# Editing an antibody Fv against LytR

The target was the HTH LytTR-type domain of the Staphylococcus aureus transcriptional regulatory protein LytR.

Target sequence: LPVEIDDKIHMLKQQNIIGIGTHNGITTIHTTNHKYETTEPLNRYEKRLNPTYFIRIHRSYIINTKHIKEVQQWFNYTYMVILTNGVKMQVGRSFMKDFKASIGL

Starting Fv, numbered sequentially along each chain: VH: QVQLVQSGAEVKKPGASVKVSCKAFGYTLDDSTVHWVRQAPGQGLEWVGWIIFDEGETNYAQKFQGRVTMTRDTSISTAYMELSRLRSDDTAVYYCARRHQLDPKDIIWGQGTMVTVSS VL: DIQMTQSPSSVSASVGDRVTIACRASESVYNLLNWYQQRPGKAPQLLIYAATSLQSGVPSRFSGSGSGTDFTLTINSLQPEDFATYYCQQIVSDSNTFGGGTKLEIK

A model of the two together, with the target as the first chain:
């Protein structure tokens, strides 16, 4: 996965990507050993990631299903996903059906 | 410093409509659900409904279905509640409250808007 | 909708007393239950979130317990500022209902 930061392109191995979140125009890519911050929109990465392992669970979140630590009941019949790095991401209401299918719930 | 500021008190006649605004200052509402809660004089808290700020999805309490509309304007971080066909038992303080989607302790209440419905 | 039944509806107590307030849900709300304090003329204030966790700035004389359907708010050694109305609220379902409230009055 190519990620451009400060006119440099970092080639990230998808197996090391835990999840991707966006807030206030900043996209954070969480990996097993480092965080990368970019200004690229989330759906650019969604198109480039292997859909076998990566799913979009929220307008703001993409997760690697291999890095799900725990799934908890959450507000208004949703789930909260806790990733292996401790980061929390909510499954958005419109994503619940596809999320459940993807993890066998 | 973060706060929710609601529009001022309203006096309405039966059959009219009222629209209450709730504006966020010092932060955005994009990771939030905005709730509307009312309290008639001397009574308990009554949940009216919510709007998911970034998606615009709403859910209303059954007793308000067909009379309440919740909207938002993401460009000015403002949520609205409109209640139509007012009657005297709609007289209440109407609160907005914002709850963060991921942090259960992160809730902020507006100051409340008194709506009085009288002939 | 999940029905929230709160009891008692009112209680008279003295400074220094221990007070318990119960809240029961018609179906499981897990630990997704809030307790609020409301003074006359003021917006509610969050006391307890996730059934048992104190909000920042809330004195340790307040505690919450329970999970699933049965929950309790306890106030140890009541202070003058604790005379208010208390509400529980479930945040699991699409309709985030409140209990009917408990008014705590000075004896």
């Amino acid at each position: 996965l190519p990620v451009e930061i400060d006119d440099k392109i970092h080639m990230l191995k998808q197996q090391n990507i835990i999840g991707i979140g966006t807030h206030n125009g900043i996209t954070t890519i969480h990996t097993t050993n480092h965080k990368y911050e970019t200004t690229e929109p989330l759906n650019r990465y969604e198109k480039r990631l292997n859909p076998t392992y990566f799913i979009r669970i929220h307008r703001s979140y993409i997760i690697n299903t291999k890095h799900i630590k725990e799934v908890q009941q959450w507000f208004n019949y949703t789930y909260m996903v806790i990733l292996t790095n401790g980061v929390k991401m909510q499954v958005g209401r419109s994503f619940m059906k596809d999320f459940k299918a993807s993890i066998g719930l | 410093q973060v706060q929710l500021v609601q529009s001022g008190a309203e006096v309405k006649k039966p059959g009219a409509s009222v629209k209450v605004s709730c504006k966020a200052f010092g932060y955005t509402l994009d990771d939030s659900t905005v709730h509307w809660v009312r309290q008639a004089p001397g009574q308990g808290l009554e949940w009216v409904g919510w709007i998911i700020f970034d998606e615009g999805e709403t859910n209303y309490a059954q007793k308000f279905q067909g009379r309440v509309t919740m909207t938002r304007d993401t460009s000015i971080s403002t949520a609205y509640m409109e209640l139509s066909r007012l009657r005297s038992d709609d007289t209440a303080v109407y609160y907005c409250a914002r709850r963060h989607q991921l942090d259960p302790k992160d809730i902020i209440w507006g100051q409340g808007t008194m709506v009085t419905v009288s002939s | 909708d999940i029905q929230m039944t709160q009891s008692p509806s009112s209680v008279s107590a003295s400074v220094g007393d221990r007070v318990t307030i119960a809240c029961r849900a018609s179906e499981s709300v897990y630990n997704l239950l809030n307790w609020y304090q409301q003074r006359p003329g003021k917006a509610p204030q969050l006391l307890i979130y996730a059934a048992t966790s104190l909000q920042s700035g809330v004195p340790s004389r307040f505690s919450g317990s329970g999970s699933g359907t049965d929950f309790t708010l306890t106030i140890n050694s009541l202070q003058p500022e604790d005379f208010a109305t208390y509400y529980c609220q479930q945040i699991v379902s699409d309709s985030n209902t409140f209990g009917g409230g408990t008014k705590l009055e000075i004896k």

Every structure and binding outcome here was predicted by computation rather than measured.

## Heavy-chain E57D, R99P and Q101K

The starting Fv served as the template. Heavy-chain E57 salt-bridged target R93, heavy-chain R99 touched target F75 and N76, and heavy-chain Q101 made a backbone hydrogen bond to target W74.

Following these edits, predicted binding was far worse. No reliable pose emerged, leaving the cause unclear, although proline may have distorted CDR-H3.

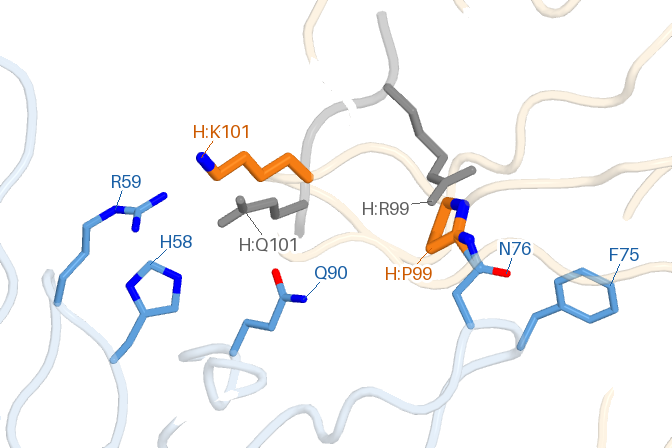
Heavy-chain Q101K and R99P near target R59, F75 and N76, with old side chains gray, new ones orange and target residues blue. These views use one predicted model apiece and draw its polar contacts as dashes; the description keeps to bonds found in a majority of the models.

## Heavy-chain W50Q and light-chain V92Y

Heavy-chain W50 lay against target N76 and R93. Light-chain V92 paired with the backbone of target N76 and Y77.

The predicted effect was favorable, and this mutant became the template. Glutamine hydrogen-bonded target N76, while tyrosine kept the backbone pairing and reached target Q73. That added surface may have outweighed bonds to target N76 lost by light-chain I91 and N96.

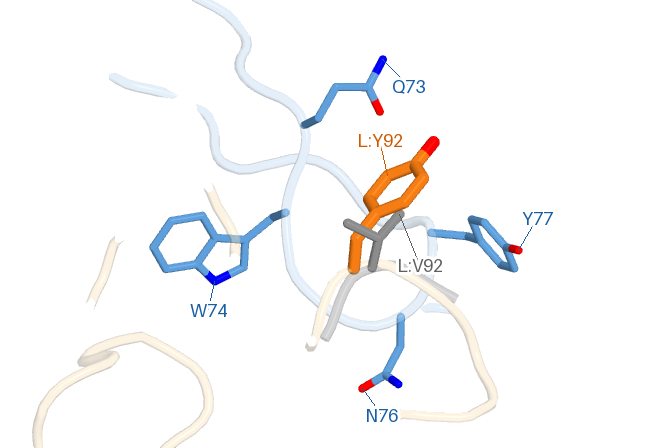
Light-chain V92Y beside target Q73, N76 and Y77.

## Heavy-chain Q101S, light-chain Y92I and D94E

Heavy-chain Q101 bonded to target W74, light-chain Y92 touched target Q73 and Y77, and light-chain D94 met target Y77 and R93.

The modelled grip was looser than the template's. Serine kept the backbone bond, but isoleucine missed target Q73, and glutamate held target R93 while leaving Y77. Reduced packing plausibly contributed.

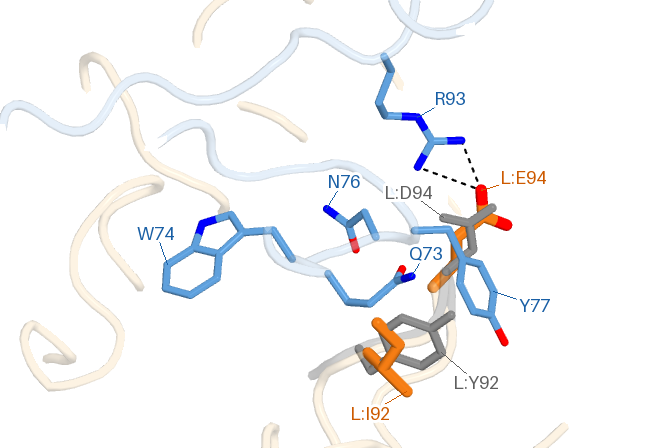
Light-chain Y92I and D94E near target Q73, Y77 and R93.

## Heavy-chain Q50W and D54E, light-chain S93G

Heavy-chain Q50 hydrogen-bonded target N76, heavy-chain D54 salt-bridged target R59, and light-chain S93 touched target N76 and Y77.

Following these edits, predicted binding was slightly better, giving a new template. Glutamate kept the salt bridge, and glycine gave up target Y77. Tryptophan again covered target N76 and R93, and light-chain I91 and N96 regained their bonds, perhaps explaining the gain.

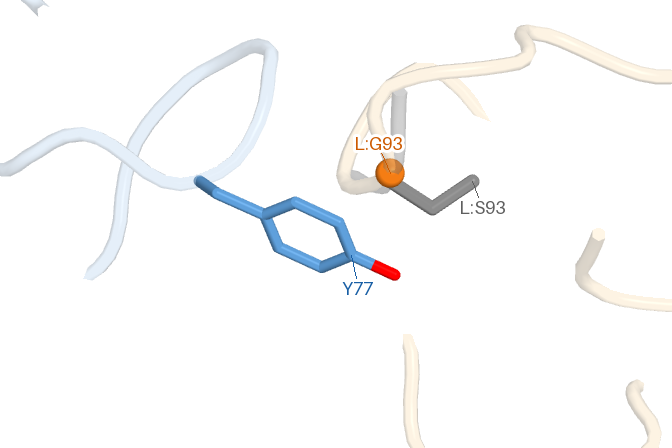
Light-chain S93G beside target Y77.

## Heavy-chain W50Q and E55Q, light-chain D94F

Heavy-chain W50 covered target N76 and R93, heavy-chain E55 touched target R59, and light-chain D94 salt-bridged target R93.

The computed effect was roughly null, so the template stayed. The glutamines contacted target N76 and R59, and phenylalanine lay against target N76, Y77 and R93. Its packing may have offset the salt bridges lost at target R93.

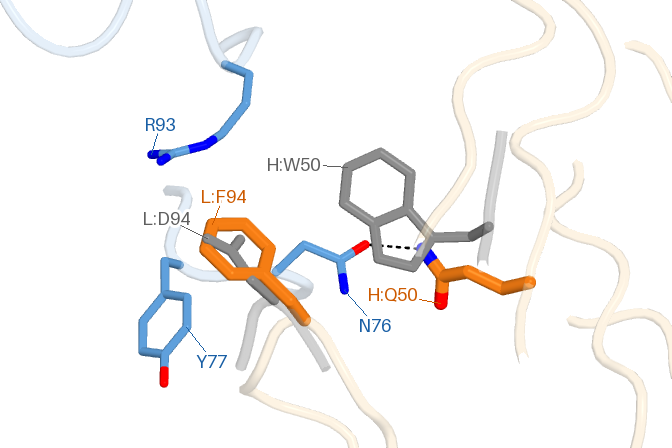
Light-chain D94F and heavy-chain W50Q near target N76, Y77 and R93.

## Heavy-chain E54H, H100D and Q101E

Heavy-chain E54 salt-bridged target R59, heavy-chain H100 grazed target F75, and heavy-chain Q101 made only its backbone bond to target W74.

The predicted grip was slightly tighter, and the edits were kept. Histidine hydrogen-bonded target R59, aspartate stayed peripheral, and glutamate reached target H58 and salt-bridged R59. Heavy-chain D31 also engaged target H23 and R59. Better charge pairing was a likely contributor.

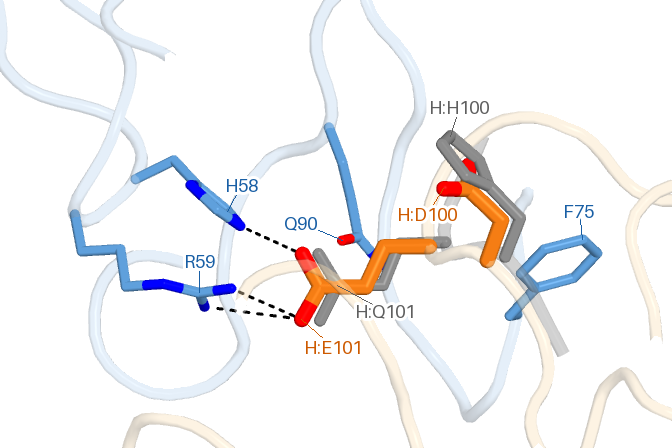
Heavy-chain Q101E and H100D near target H58, R59 and F75.

## Heavy-chain E57D and light-chain L32S

Heavy-chain E57 paired with target R93, and light-chain L32 rested against target W74 and F75.

Following these edits, the target was predicted to be bound far worse. No dependable pose was available to explain this, but a small, polar serine would probably cover those rings poorly.

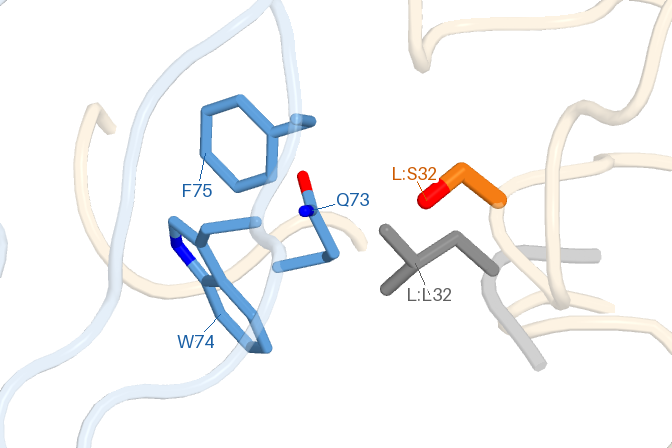
Light-chain L32S beside target W74 and F75.

## Heavy-chain H54E and light-chain G93S

Heavy-chain H54 hydrogen-bonded target R59, and light-chain G93 made a backbone bond to target N76.

The predicted effect was about null, leaving the template unchanged. Glutamate salt-bridged target R59 and serine touched target Y77, but heavy-chain E55 lost target R59. The acids may simply have traded places.

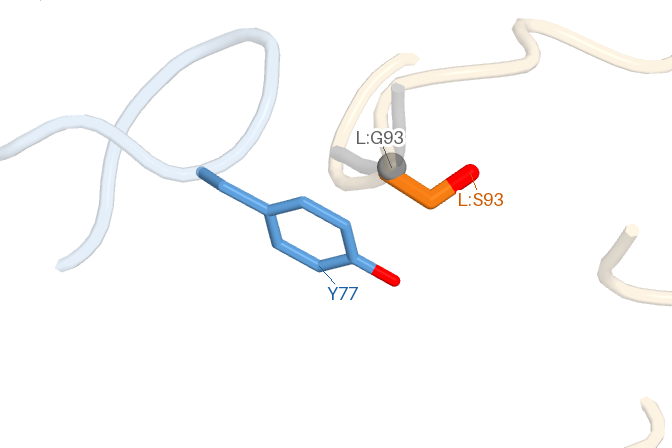
Light-chain G93S beside target Y77.

## Heavy-chain R99I, E101L and L102N

Heavy-chain R99 touched target F75 and N76, heavy-chain E101 engaged target H58, R59 and W74, and heavy-chain L102 lay across target Y61 and K88–Q90.

The modelled grip was looser. Isoleucine lost target N76, leucine lost target H58 and R59, and asparagine hydrogen-bonded target Y61 and Q90 but packed less widely. Swapping polar and nonpolar character probably mismatched these sites.

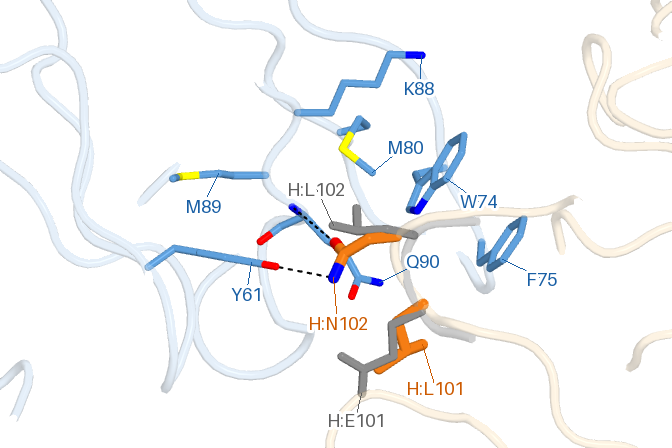
Heavy-chain L102N and E101L near target Y61, M89 and Q90.

## Heavy-chain I52D, E101D and P104I

Heavy-chain I52 brushed target R93, heavy-chain E101 reached target H58 and R59, and heavy-chain P104 sat against target W74 and F75.

Following these edits, predicted binding was worse. Heavy-chain D52 salt-bridged target R59 and R93, and isoleucine kept the ring contacts. However, heavy-chain D101 missed target H58, and heavy-chain H54 and E55 lost bonds to target R59, suggesting competition for that arginine.

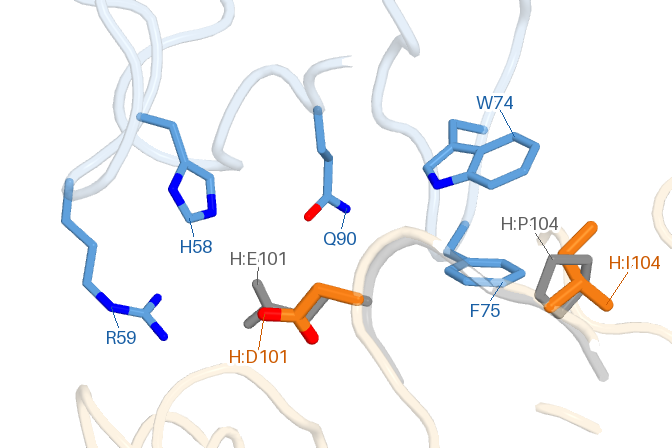
Heavy-chain E101D and P104I near target H58, R59, W74 and F75.

## Heavy-chain W50T and light-chain D94S

Heavy-chain W50 covered target N76 and R93, while light-chain D94 touched target Y77 and salt-bridged R93.

The computed effect was unfavorable. Threonine made no lasting contact, and serine retained only target Y77. A new hydrogen bond from heavy-chain N59 apparently could not replace the packing and charge lost around target R93.

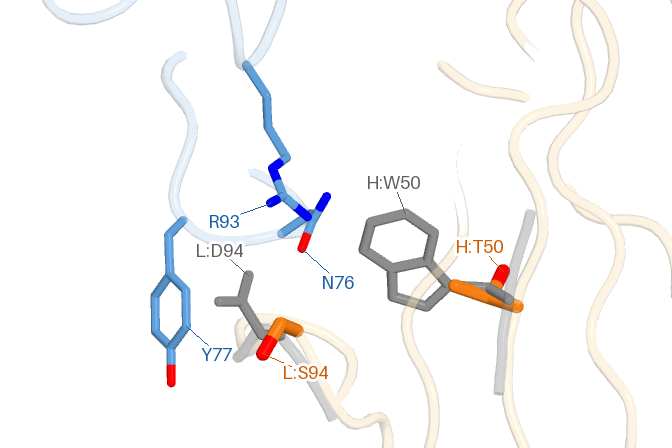
Light-chain D94S and heavy-chain W50T near target N76, Y77 and R93.

## Heavy-chain D100H and L102N, light-chain G93S

Heavy-chain D100 skimmed target F75, heavy-chain L102 covered target Y61 and K88–Q90, and light-chain G93 bonded to target N76.

The predicted grip was looser. Histidine remained peripheral, and serine added target Y77. Asparagine hydrogen-bonded target H58 and Y61 but left the K88–Q90 strand, again suggesting that this site preferred nonpolar packing.

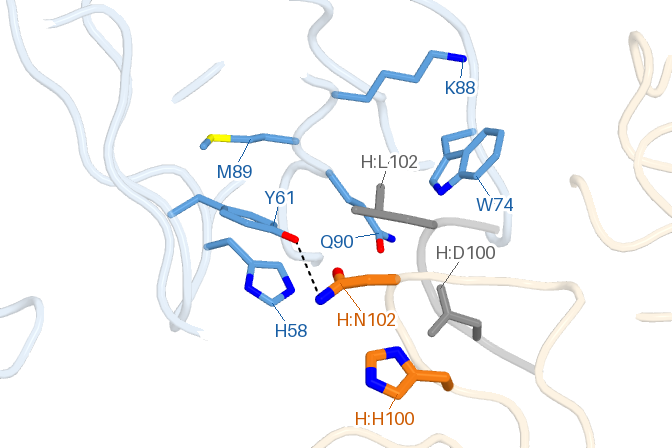
Heavy-chain L102N and D100H near target H58, Y61 and M89.

## Heavy-chain E57D and D100H

Heavy-chain E57 salt-bridged target R93, and heavy-chain D100 scarcely met target F75.

Following these edits, predicted binding about matched the template, which was retained. Histidine still grazed target F75, and the shorter aspartate lost target R93. That bridge seemed dispensable here, implicating the accompanying edits in the earlier E57D mutants.

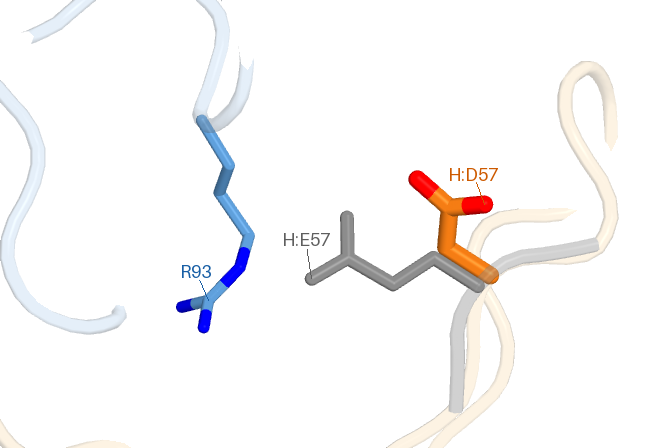
Heavy-chain E57D near target R93.

## Heavy-chain L29F and D31H

Heavy-chain L29 had no stable target contact, while heavy-chain D31 bonded to target H23 and R59.

The predicted effect was slightly favorable, and this mutant became the template. Phenylalanine stayed off the target. Histidine hydrogen-bonded target T22, H23 and S60 and touched Y61, while heavy-chain D30 replaced heavy-chain E101 in bridging target R59. The broader CDR-H1 footprint probably helped, though neither edit was tested alone.

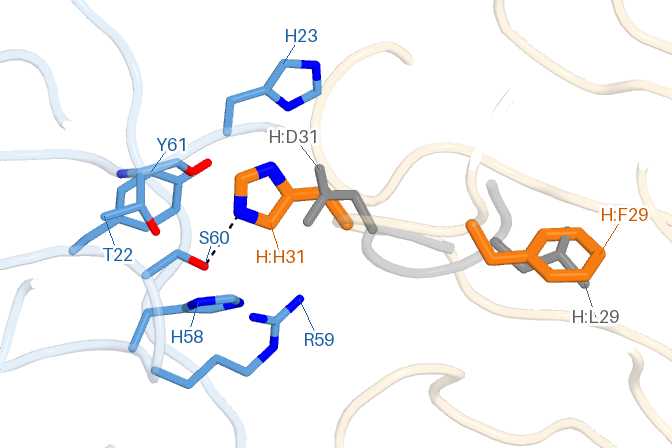
Heavy-chain D31H and L29F near target T22, H23, S60 and Y61.

## Heavy-chain E101P, L102M and K105E

Heavy-chain E101 bonded to target H58 and W74, heavy-chain L102 covered target M80 and K88–Q90, and heavy-chain K105 had no lasting contact.

The modelled grip was far looser. Proline lost target H58, methionine added target Y61, and glutamate remained unengaged. Heavy-chain D30 also lost its bonds to target N24 and R59. These changes hardly explained so large a drop; proline may have strained the loop.

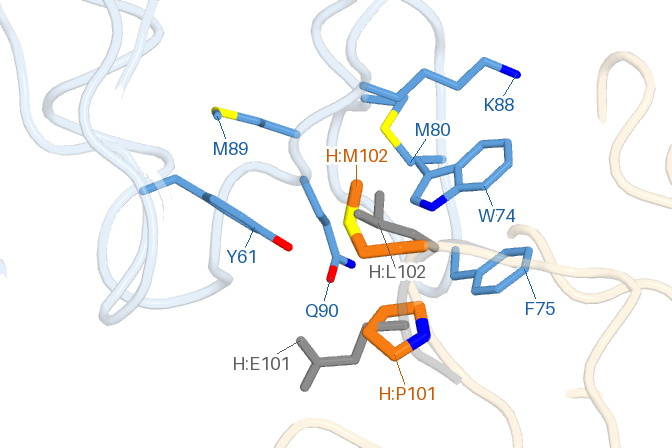
Heavy-chain L102M and E101P near target Y61, W74, M80 and M89.

## The final design

The best design was the template obtained with heavy-chain L29F and D31H, predicted to bind far better than the start, with moderate confidence in its interface. It also carried heavy-chain D54H, H100D and Q101E, and light-chain V92Y and S93G.

Final Fv: VH: QVQLVQSGAEVKKPGASVKVSCKAFGYTFDHSTVHWVRQAPGQGLEWVGWIIFHEGETNYAQKFQGRVTMTRDTSISTAYMELSRLRSDDTAVYYCARRDELDPKDIIWGQGTMVTVSS VL: DIQMTQSPSSVSASVGDRVTIACRASESVYNLLNWYQQRPGKAPQLLIYAATSLQSGVPSRFSGSGSGTDFTLTINSLQPEDFATYYCQQIYGDSNTFGGGTKLEIK

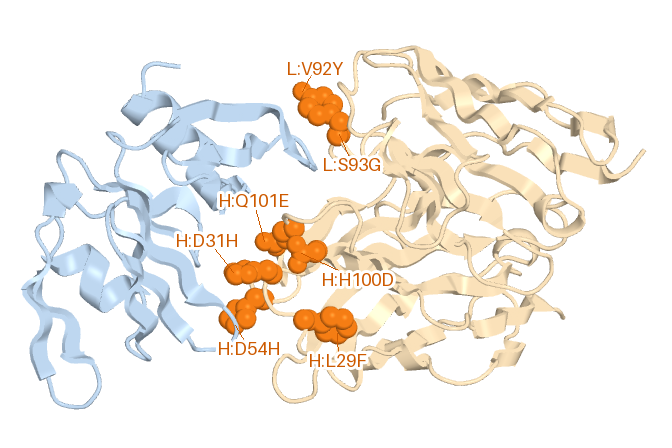
The final complex, with the target pale blue, the binder pale orange and side chains differing from the start as orange spheres.

## What LytR wanted from a binder

Because edits came in groups, these preferences remained inferences. The predictions favored nonpolar cover for target W74 and F75, supplied by light-chain L32 and heavy-chain P104, and for the target K88–Q90 strand, supplied by heavy-chain L102. Light-chain Y92 combined aromatic packing with backbone pairing at target N76 and Y77.

At the polar patches, they favored heavy-chain H31 near target H23, heavy-chain E101 reaching target H58, acids such as heavy-chain D30 and E55 beside target R59, and bulk or negative charge around target R93, as from heavy-chain W50 and light-chain D94.

They disfavored mutants with proline at heavy-chain 99 or 101, small polar residues at light-chain 32 or heavy-chain 102, an extra acid at heavy-chain 52, or small side chains at both heavy-chain 50 and light-chain 94.